Student: The surface this nanobody covers on bacterial peptide methionine sulfoxide reductase MsrB is a patch of strands and loops, with aromatic, sulfur-containing and basic side chains.

The target is: MTNPVQKTDAEWKAVLAEKGAEPAAFEVTRHAATERPFTGKYEAHWDDGTYHCVCCGAKLFESGTKFDAGCGWPSFSEEAVPGAIKNIVDRSHGMVRTENVCANCGAHLGHVFPDGPTETGLRYCMNSASLDFQKK

The starting binder is: EVQLVESGGGLVQPGGSLTLSCAASGSISGIELSAWYRQAPGKKRELVAGIFDDGRTEYADSVKGRFTISRDNAKNSVYLQMNSLRAEDTAVYYCAVSRKRLMGILHWGQGTLVTVSS

Predicted starting complex, target first:
Amino acid sequence: MTNPVQKTDAEWKAVLAEKGAEPAAFEVTRHAATERPFTGKYEAHWDDGTYHCVCCGAKLFESGTKFDAGCGWPSFSEEAVPGAIKNIVDRSHGMVRTENVCANCGAHLGHVFPDGPTETGLRYCMNSASLDFQKK
Amino acid sequence: EVQLVESGGGLVQPGGSLTLSCAASGSISGIELSAWYRQAPGKKRELVAGIFDDGRTEYADSVKGRFTISRDNAKNSVYLQMNSLRAEDTAVYYCAVSRKRLMGILHWGQGTLVTVSS
Repeated sequence: MTNPVQKTDAEWKAVLAEKGAEPAAFEVTRHAATERPFTGKYEAHWDDGTYHCVCCGAKLFESGTKFDAGCGWPSFSEEAVPGAIKNIVDRSHGMVRTENVCANCGAHLGHVFPDGPTETGLRYCMNSASLDFQKK
Repeated sequence: EVQLVESGGGLVQPGGSLTLSCAASGSISGIELSAWYRQAPGKKRELVAGIFDDGRTEYADSVKGRFTISRDNAKNSVYLQMNSLRAEDTAVYYCAVSRKRLMGILHWGQGTLVTVSS
């Protein structure tokens, strides 16, 4: 299975550079690097709006589902668009987690956990570097 | 598994000081962040202070200038010096750590109670 949007690493670097994405965005989205806790631009960001894949622009989350998980990364209780996020089993580091990638372009976003405080029971723990916020 | 044991909590008067300690044992390699959180009755848990493996620190605005986090690598311990304590600092204080590349995972201690009585 291939992503609807496919680009080479060089092409993604150019897209991210044109958008003015932060320097870490390429390594996080295309090579699954993780930003340090409590350093991301959206960790303490509470404006009303929508969060989009920084690579392809697909809508991923709405601000109304964002909550303070206290874990050092922006956290959401549910995706904004059913099917916009693909779940992949991640067995790295001696544990099993659920990796989240953008279903449209394959960008690494973060991980989802079943320990959320809301009705969904979910905590989407996302890298700020993978997201682009659009104010309402 | 990493094990975290907090100590140093207790009853203190406003304006007083306490030092909290957190001793880490077991699987301590790869720790990226060591932090203190607190939870007051009826409130959600909040970050108080954190210290990264490179020595950089973060503080909640409400404690800046009053609290200092520090680390002793020889003892695998993290400390929170709390000065000029106020009634609103009353809470259970928790030590927590995260490991490099384990996004979304925090390991928690059992907590130590700090009561600031007026």

Numbering is sequential along each chain, with no antibody scheme. How do they meet?

Tutor: Nothing here comes from an assay; all structures and effects on binding are a model's predictions. The binder's CDR3 lies against target residues including W73, M95 and F113, while CDR1 and CDR2 meet the target loop bearing R36, P37 and F38.

Student: Does mutating the binder from G to Y at position 104, in CDR3, improve affinity?

Tutor: No, predicted affinity drops sharply. The backbone of G104 hydrogen-bonds to target R123, and with tyrosine the binder cannot be placed reliably. There is probably no room for a side chain.

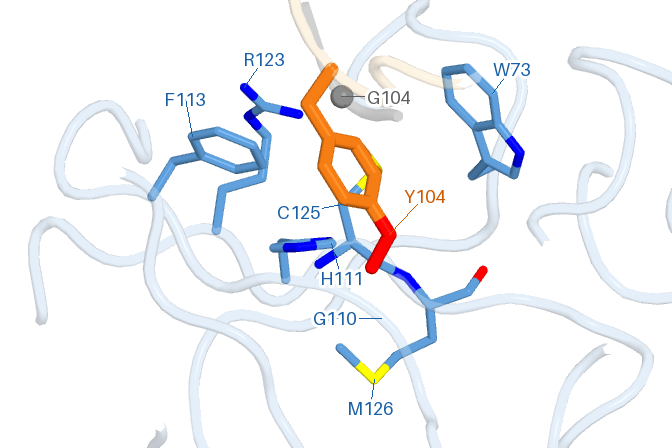
G to Y at position 104, with the old residue gray, the new one orange, and target residues, including W73, F113 and R123, blue. Here and below, any dashes link polar atoms that lie close in one sampled model; the text follows the consensus of the predictions, so the two can differ.

Student: Would swapping the starting design for the variant with S to I at position 98, in CDR3, improve our hit?

Tutor: Yes, it's a predicted improvement, and we carry it forward. S98 only grazes target P37, whereas isoleucine rests against both P37 and W73. A larger nonpolar side chain likely fills the space beside those rings.

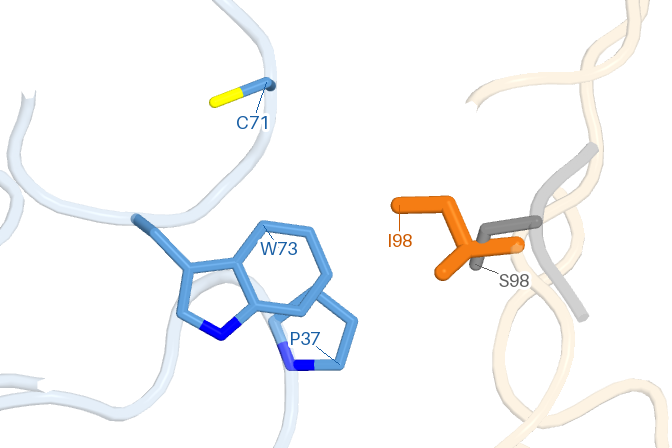
S to I at position 98, with target P37, C71 and W73.

Student: Is binding lost with I to Y at position 105, also in CDR3?

Tutor: Yes, predicted binding declines steeply. I105 sits against target M95, R97 and F113, while the tyrosine variant has no trustworthy bound arrangement. The ring may be the wrong shape, but there are no contacts to confirm that.

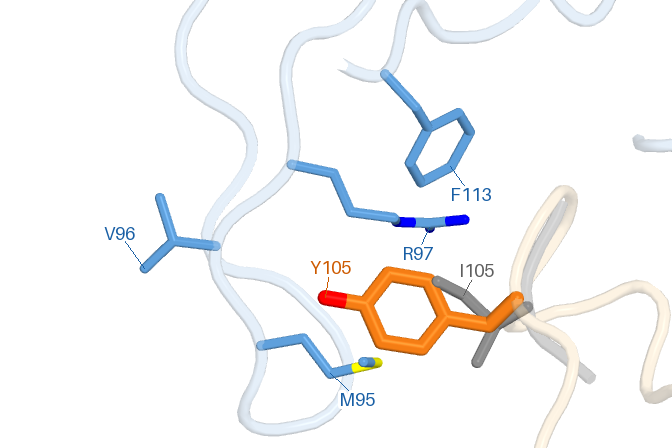
I to Y at position 105, with target M95, R97 and F113.

Student: Could you tell me whether M to P at position 103, in CDR3, improves affinity?

Tutor: It doesn't; computed affinity drops. M103 touches target T34, W73, G110, C125, M126 and N127, and its backbone hydrogen-bonds to target R97. Proline keeps only T34, W73 and that bond, presumably for lack of reach. Binder R101 also loses its backbone hydrogen bond to target R97.

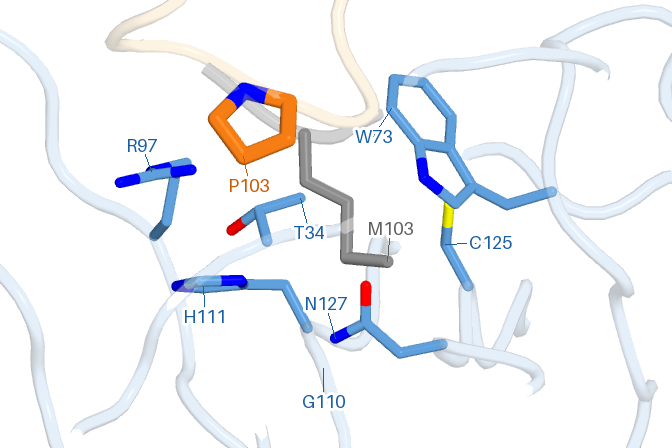
M to P at position 103, with target T34, W73, C125 and N127.

Student: Would the variant with F to P at position 52, in CDR2, improve on the best design so far?

Tutor: No, it's a large predicted setback. F52 lies against target R36 and P37, but proline just brushes R36. Losing the broad aromatic face probably hurts, and proline may also distort the loop.

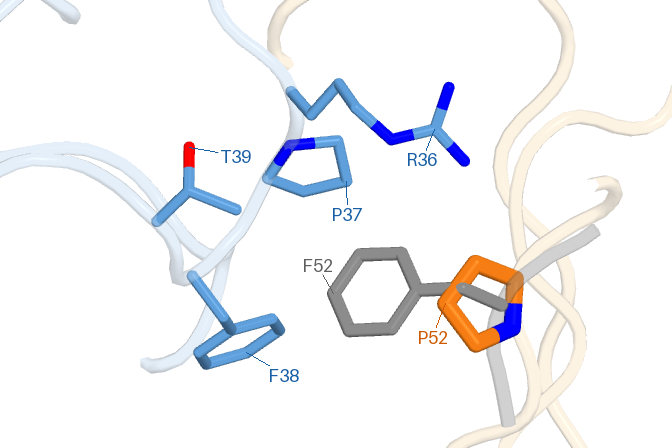
F to P at position 52, with target R36, P37 and F38.

Student: Do we lose binding with I to D at position 105?

Tutor: Yes, modelled binding falls a long way. Aspartate retains target M95 but gives up R97 and F113. Even with an arginine nearby, a short, charged side chain seems poorly suited to this largely greasy spot.

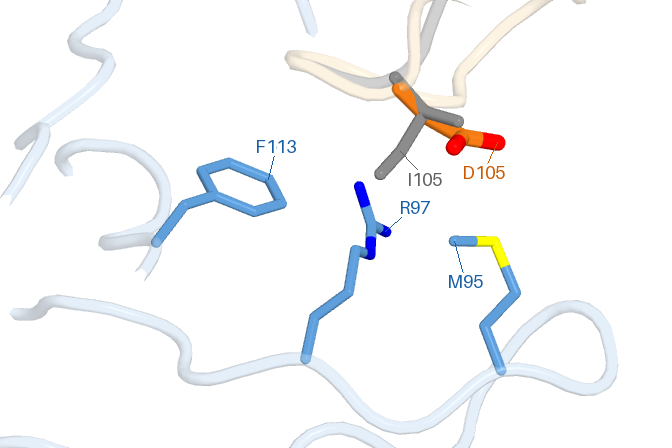
I to D at position 105, with target M95, R97 and F113.

Student: Does L to N at position 102, in CDR3, raise affinity?

Tutor: No, affinity is expected to drop. Leucine leans on target H93 and M95, while asparagine reaches only M95. A polar amide is probably a poorer cover for that pair.

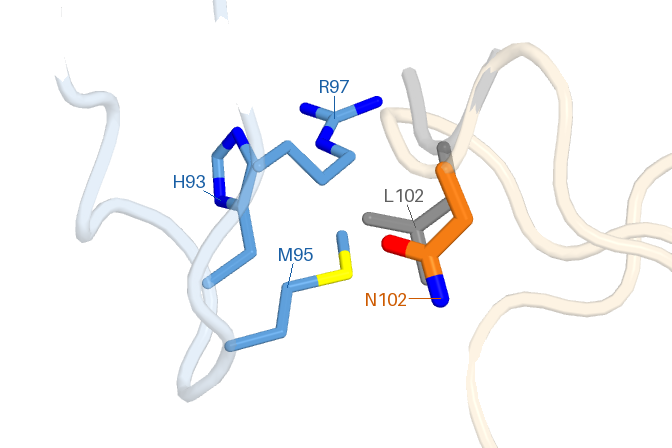
L to N at position 102, with target H93 and M95.

Student: Would adopting E to K at position 58, in CDR2, give us a better hit?

Tutor: Yes, the model predicts an improvement, so K58 joins I98 in the best design so far. Glutamate has no lasting contact with the target. Lysine lies against target F38, although binder F52 lets go of target P37. Lysine's long chain and positive charge may both suit the aromatic ring.

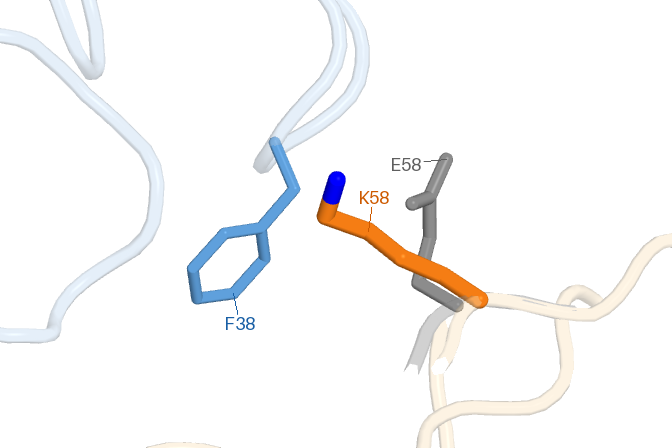
E to K at position 58, with target F38.

Student: Is binding lost with M to I at position 103?

Tutor: No, predicted binding is roughly preserved, though without a gain M103 stays. Isoleucine keeps target T34, W73, C125, M126 and N127, trades G110 for H111, and loses the backbone bond to R97. Binder F52 regains target P37. Another hydrophobic side chain can apparently fill much the same space.

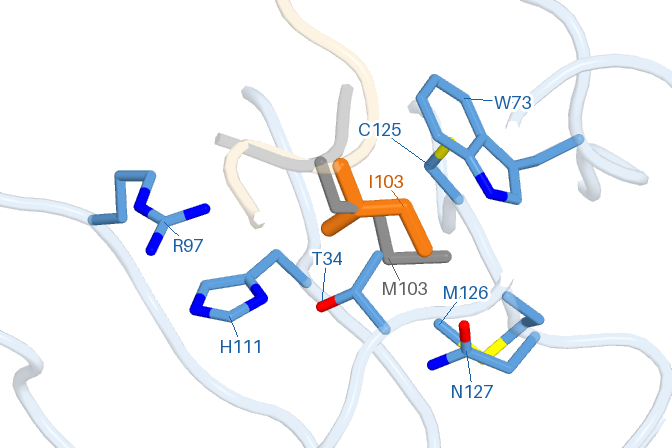
M to I at position 103, with target W73, H111, C125 and M126.

Student: With K58 now present, does M to P at position 103 improve affinity?

Tutor: No, predicted affinity drops again. Proline holds target T34, W73 and the bond to R97, but loses G110, C125, M126 and N127. Since isoleucine keeps the stretch from C125 to N127, that loss looks like the important one.

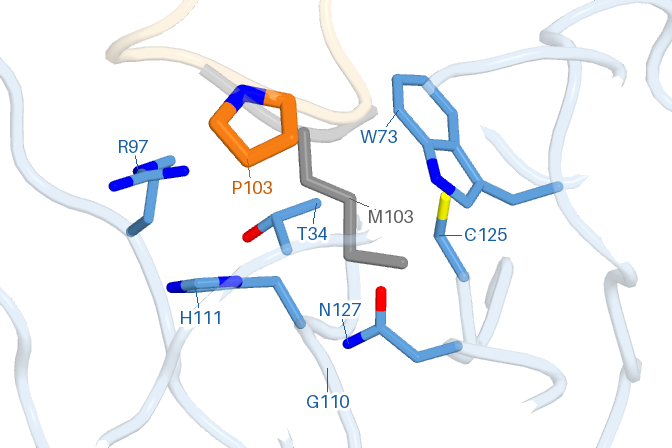
M to P at position 103, with target T34, W73, R97 and C125.

Student: Would switching to the variant with M to R at position 103 improve our hit?

Tutor: No, it's a computed setback. Like proline, arginine keeps target T34, W73 and the bond to R97 while losing methionine's other contacts. Binder L102 also parts from target H93. Length alone seems insufficient, perhaps because a charge is costly to bury here.

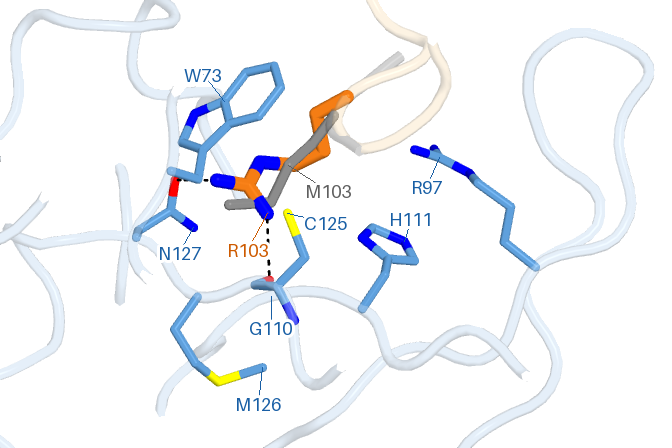
M to R at position 103, with target W73, R97, C125 and N127.

Student: Is any binding lost with I to W at position 105?

Tutor: Yes, predicted binding declines. Yet tryptophan touches target M95, R97 and F113 just as isoleucine does, and binder Y37 gains packing against target G70. The contacts don't explain this result.

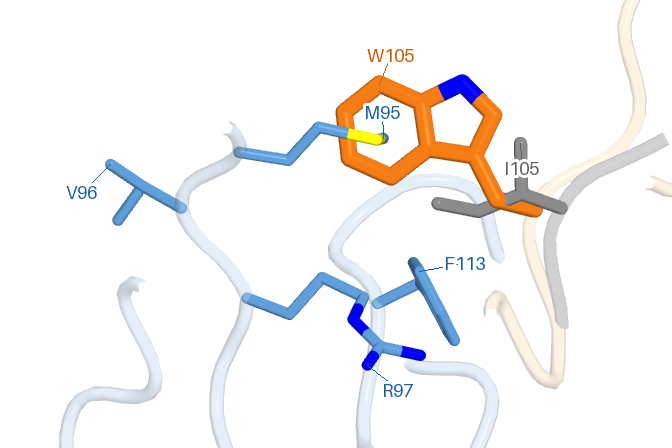
I to W at position 105, with target M95, R97 and F113.

Student: Can you tell me whether F to W at position 52 improves affinity?

Tutor: No, computed affinity is about steady, so F52 stays. In the best design so far, phenylalanine rests only on target R36. Tryptophan adds F38, T39 and a hydrogen bond to the backbone of P37. Those additions bring no evident gain, so an aromatic face against R36 may be enough.

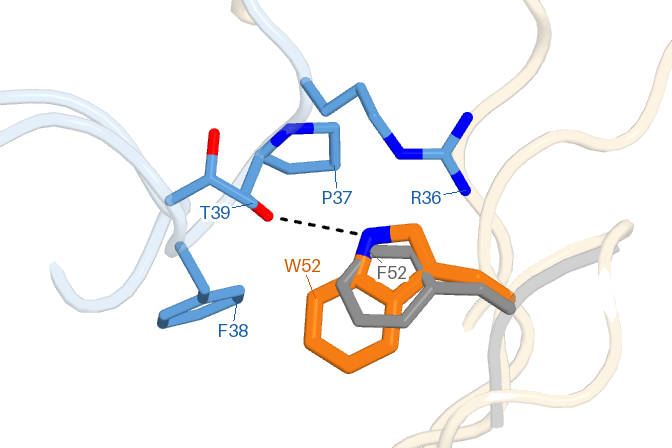
F to W at position 52, with target R36, P37, F38 and T39.

Student: Would the variant with L to I at position 102 beat the best design so far?

Tutor: Yes, it's a predicted improvement, and the mutation is kept. Both side chains meet target H93 and M95, so the contacts don't reveal why. Isoleucine's branching near the backbone might steady the loop.

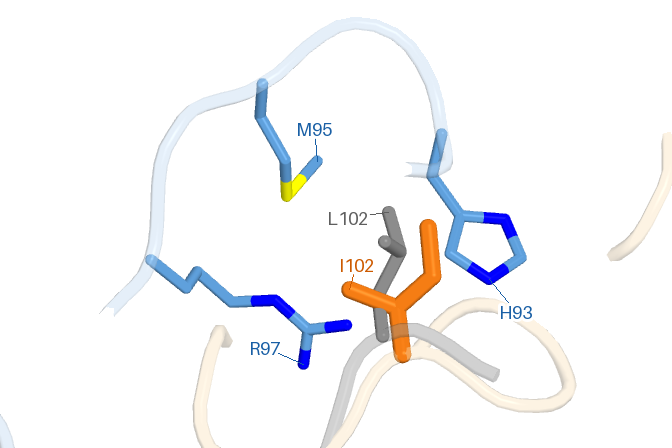
L to I at position 102, with target H93 and M95.

Student: Do we lose binding with I to K at position 105?

Tutor: Yes, modelled binding declines. Lysine keeps target F113 but loses M95 and R97. Repulsion from that arginine may add to the cost of losing a compact hydrophobic group.

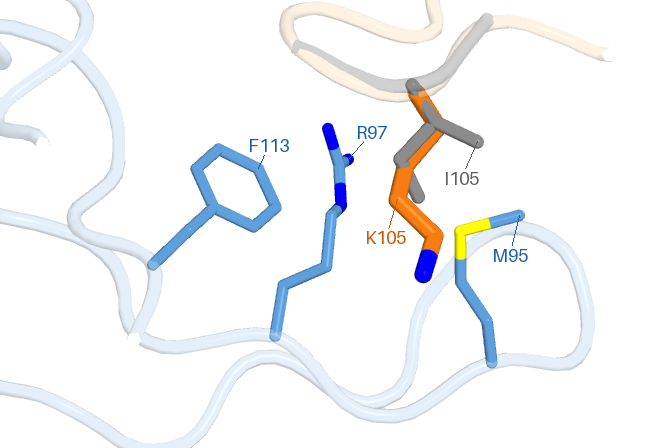
I to K at position 105, with target M95, R97 and F113.

Student: Does G to A at position 104 improve affinity?

Tutor: No, predicted affinity drops greatly. The backbone bond from this position to target R123 disappears, and alanine only skims W73 and R123. Binder M103 shifts its backbone bond from target R97 to R123 and picks up F113. Binder I102 loses target H93, and binder I105 loses target M95. Even a methyl group seems to rearrange the loop, suggesting tight space or a backbone shape that needs glycine.

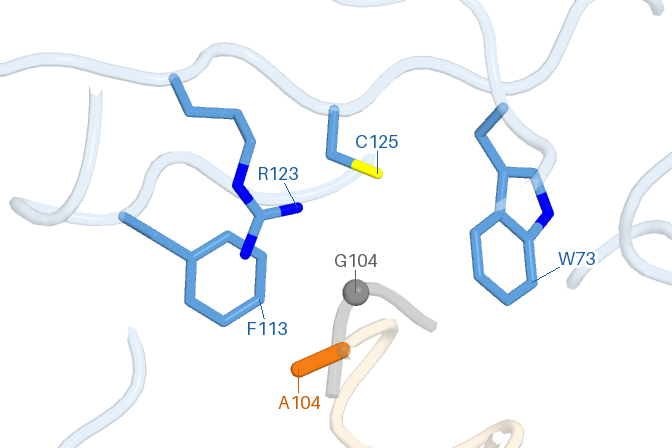
G to A at position 104, with target W73, F113 and R123.

Student: Which design comes out best overall?

Tutor: The one combining S to I at position 98, E to K at position 58 and L to I at position 102. It is predicted to bind far better than the start, with a confidently modelled interface.

Its sequence is: EVQLVESGGGLVQPGGSLTLSCAASGSISGIELSAWYRQAPGKKRELVAGIFDDGRTKYADSVKGRFTISRDNAKNSVYLQMNSLRAEDTAVYYCAVIRKRIMGILHWGQGTLVTVSS

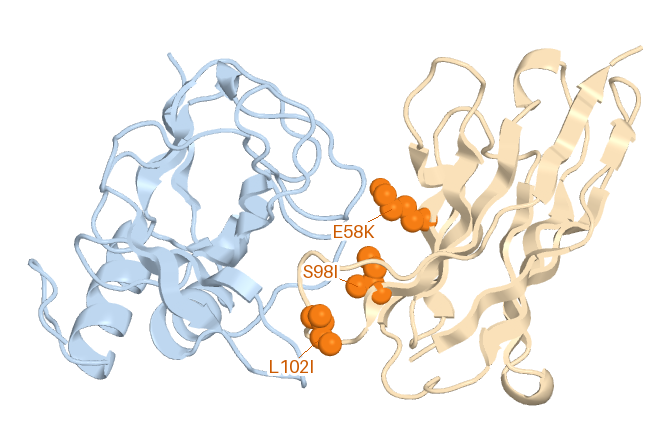
The whole final complex, with the target pale blue, the binder pale orange and the side chains that differ from the start as orange spheres.

Student: So what does this target want from a binder?

Tutor: The predictions favor a hydrophobic CDR3 around G104, whose backbone bonds to target R123. That means I98 against target P37 and W73, I102 against target H93 and M95, methionine or isoleucine at 103 reaching target C125 through N127, and I105 against target M95, R97 and F113.

In CDR2, they favor an aromatic residue at 52 against target R36, and K58 against target F38. Binder E32, D53 and D54 also form modelled salt bridges with target R36, though no variant tests them.

They disfavor alanine or tyrosine at 104, proline at 52 or 103, arginine at 103, asparagine at 102, and charged or bulky aromatic side chains at 105.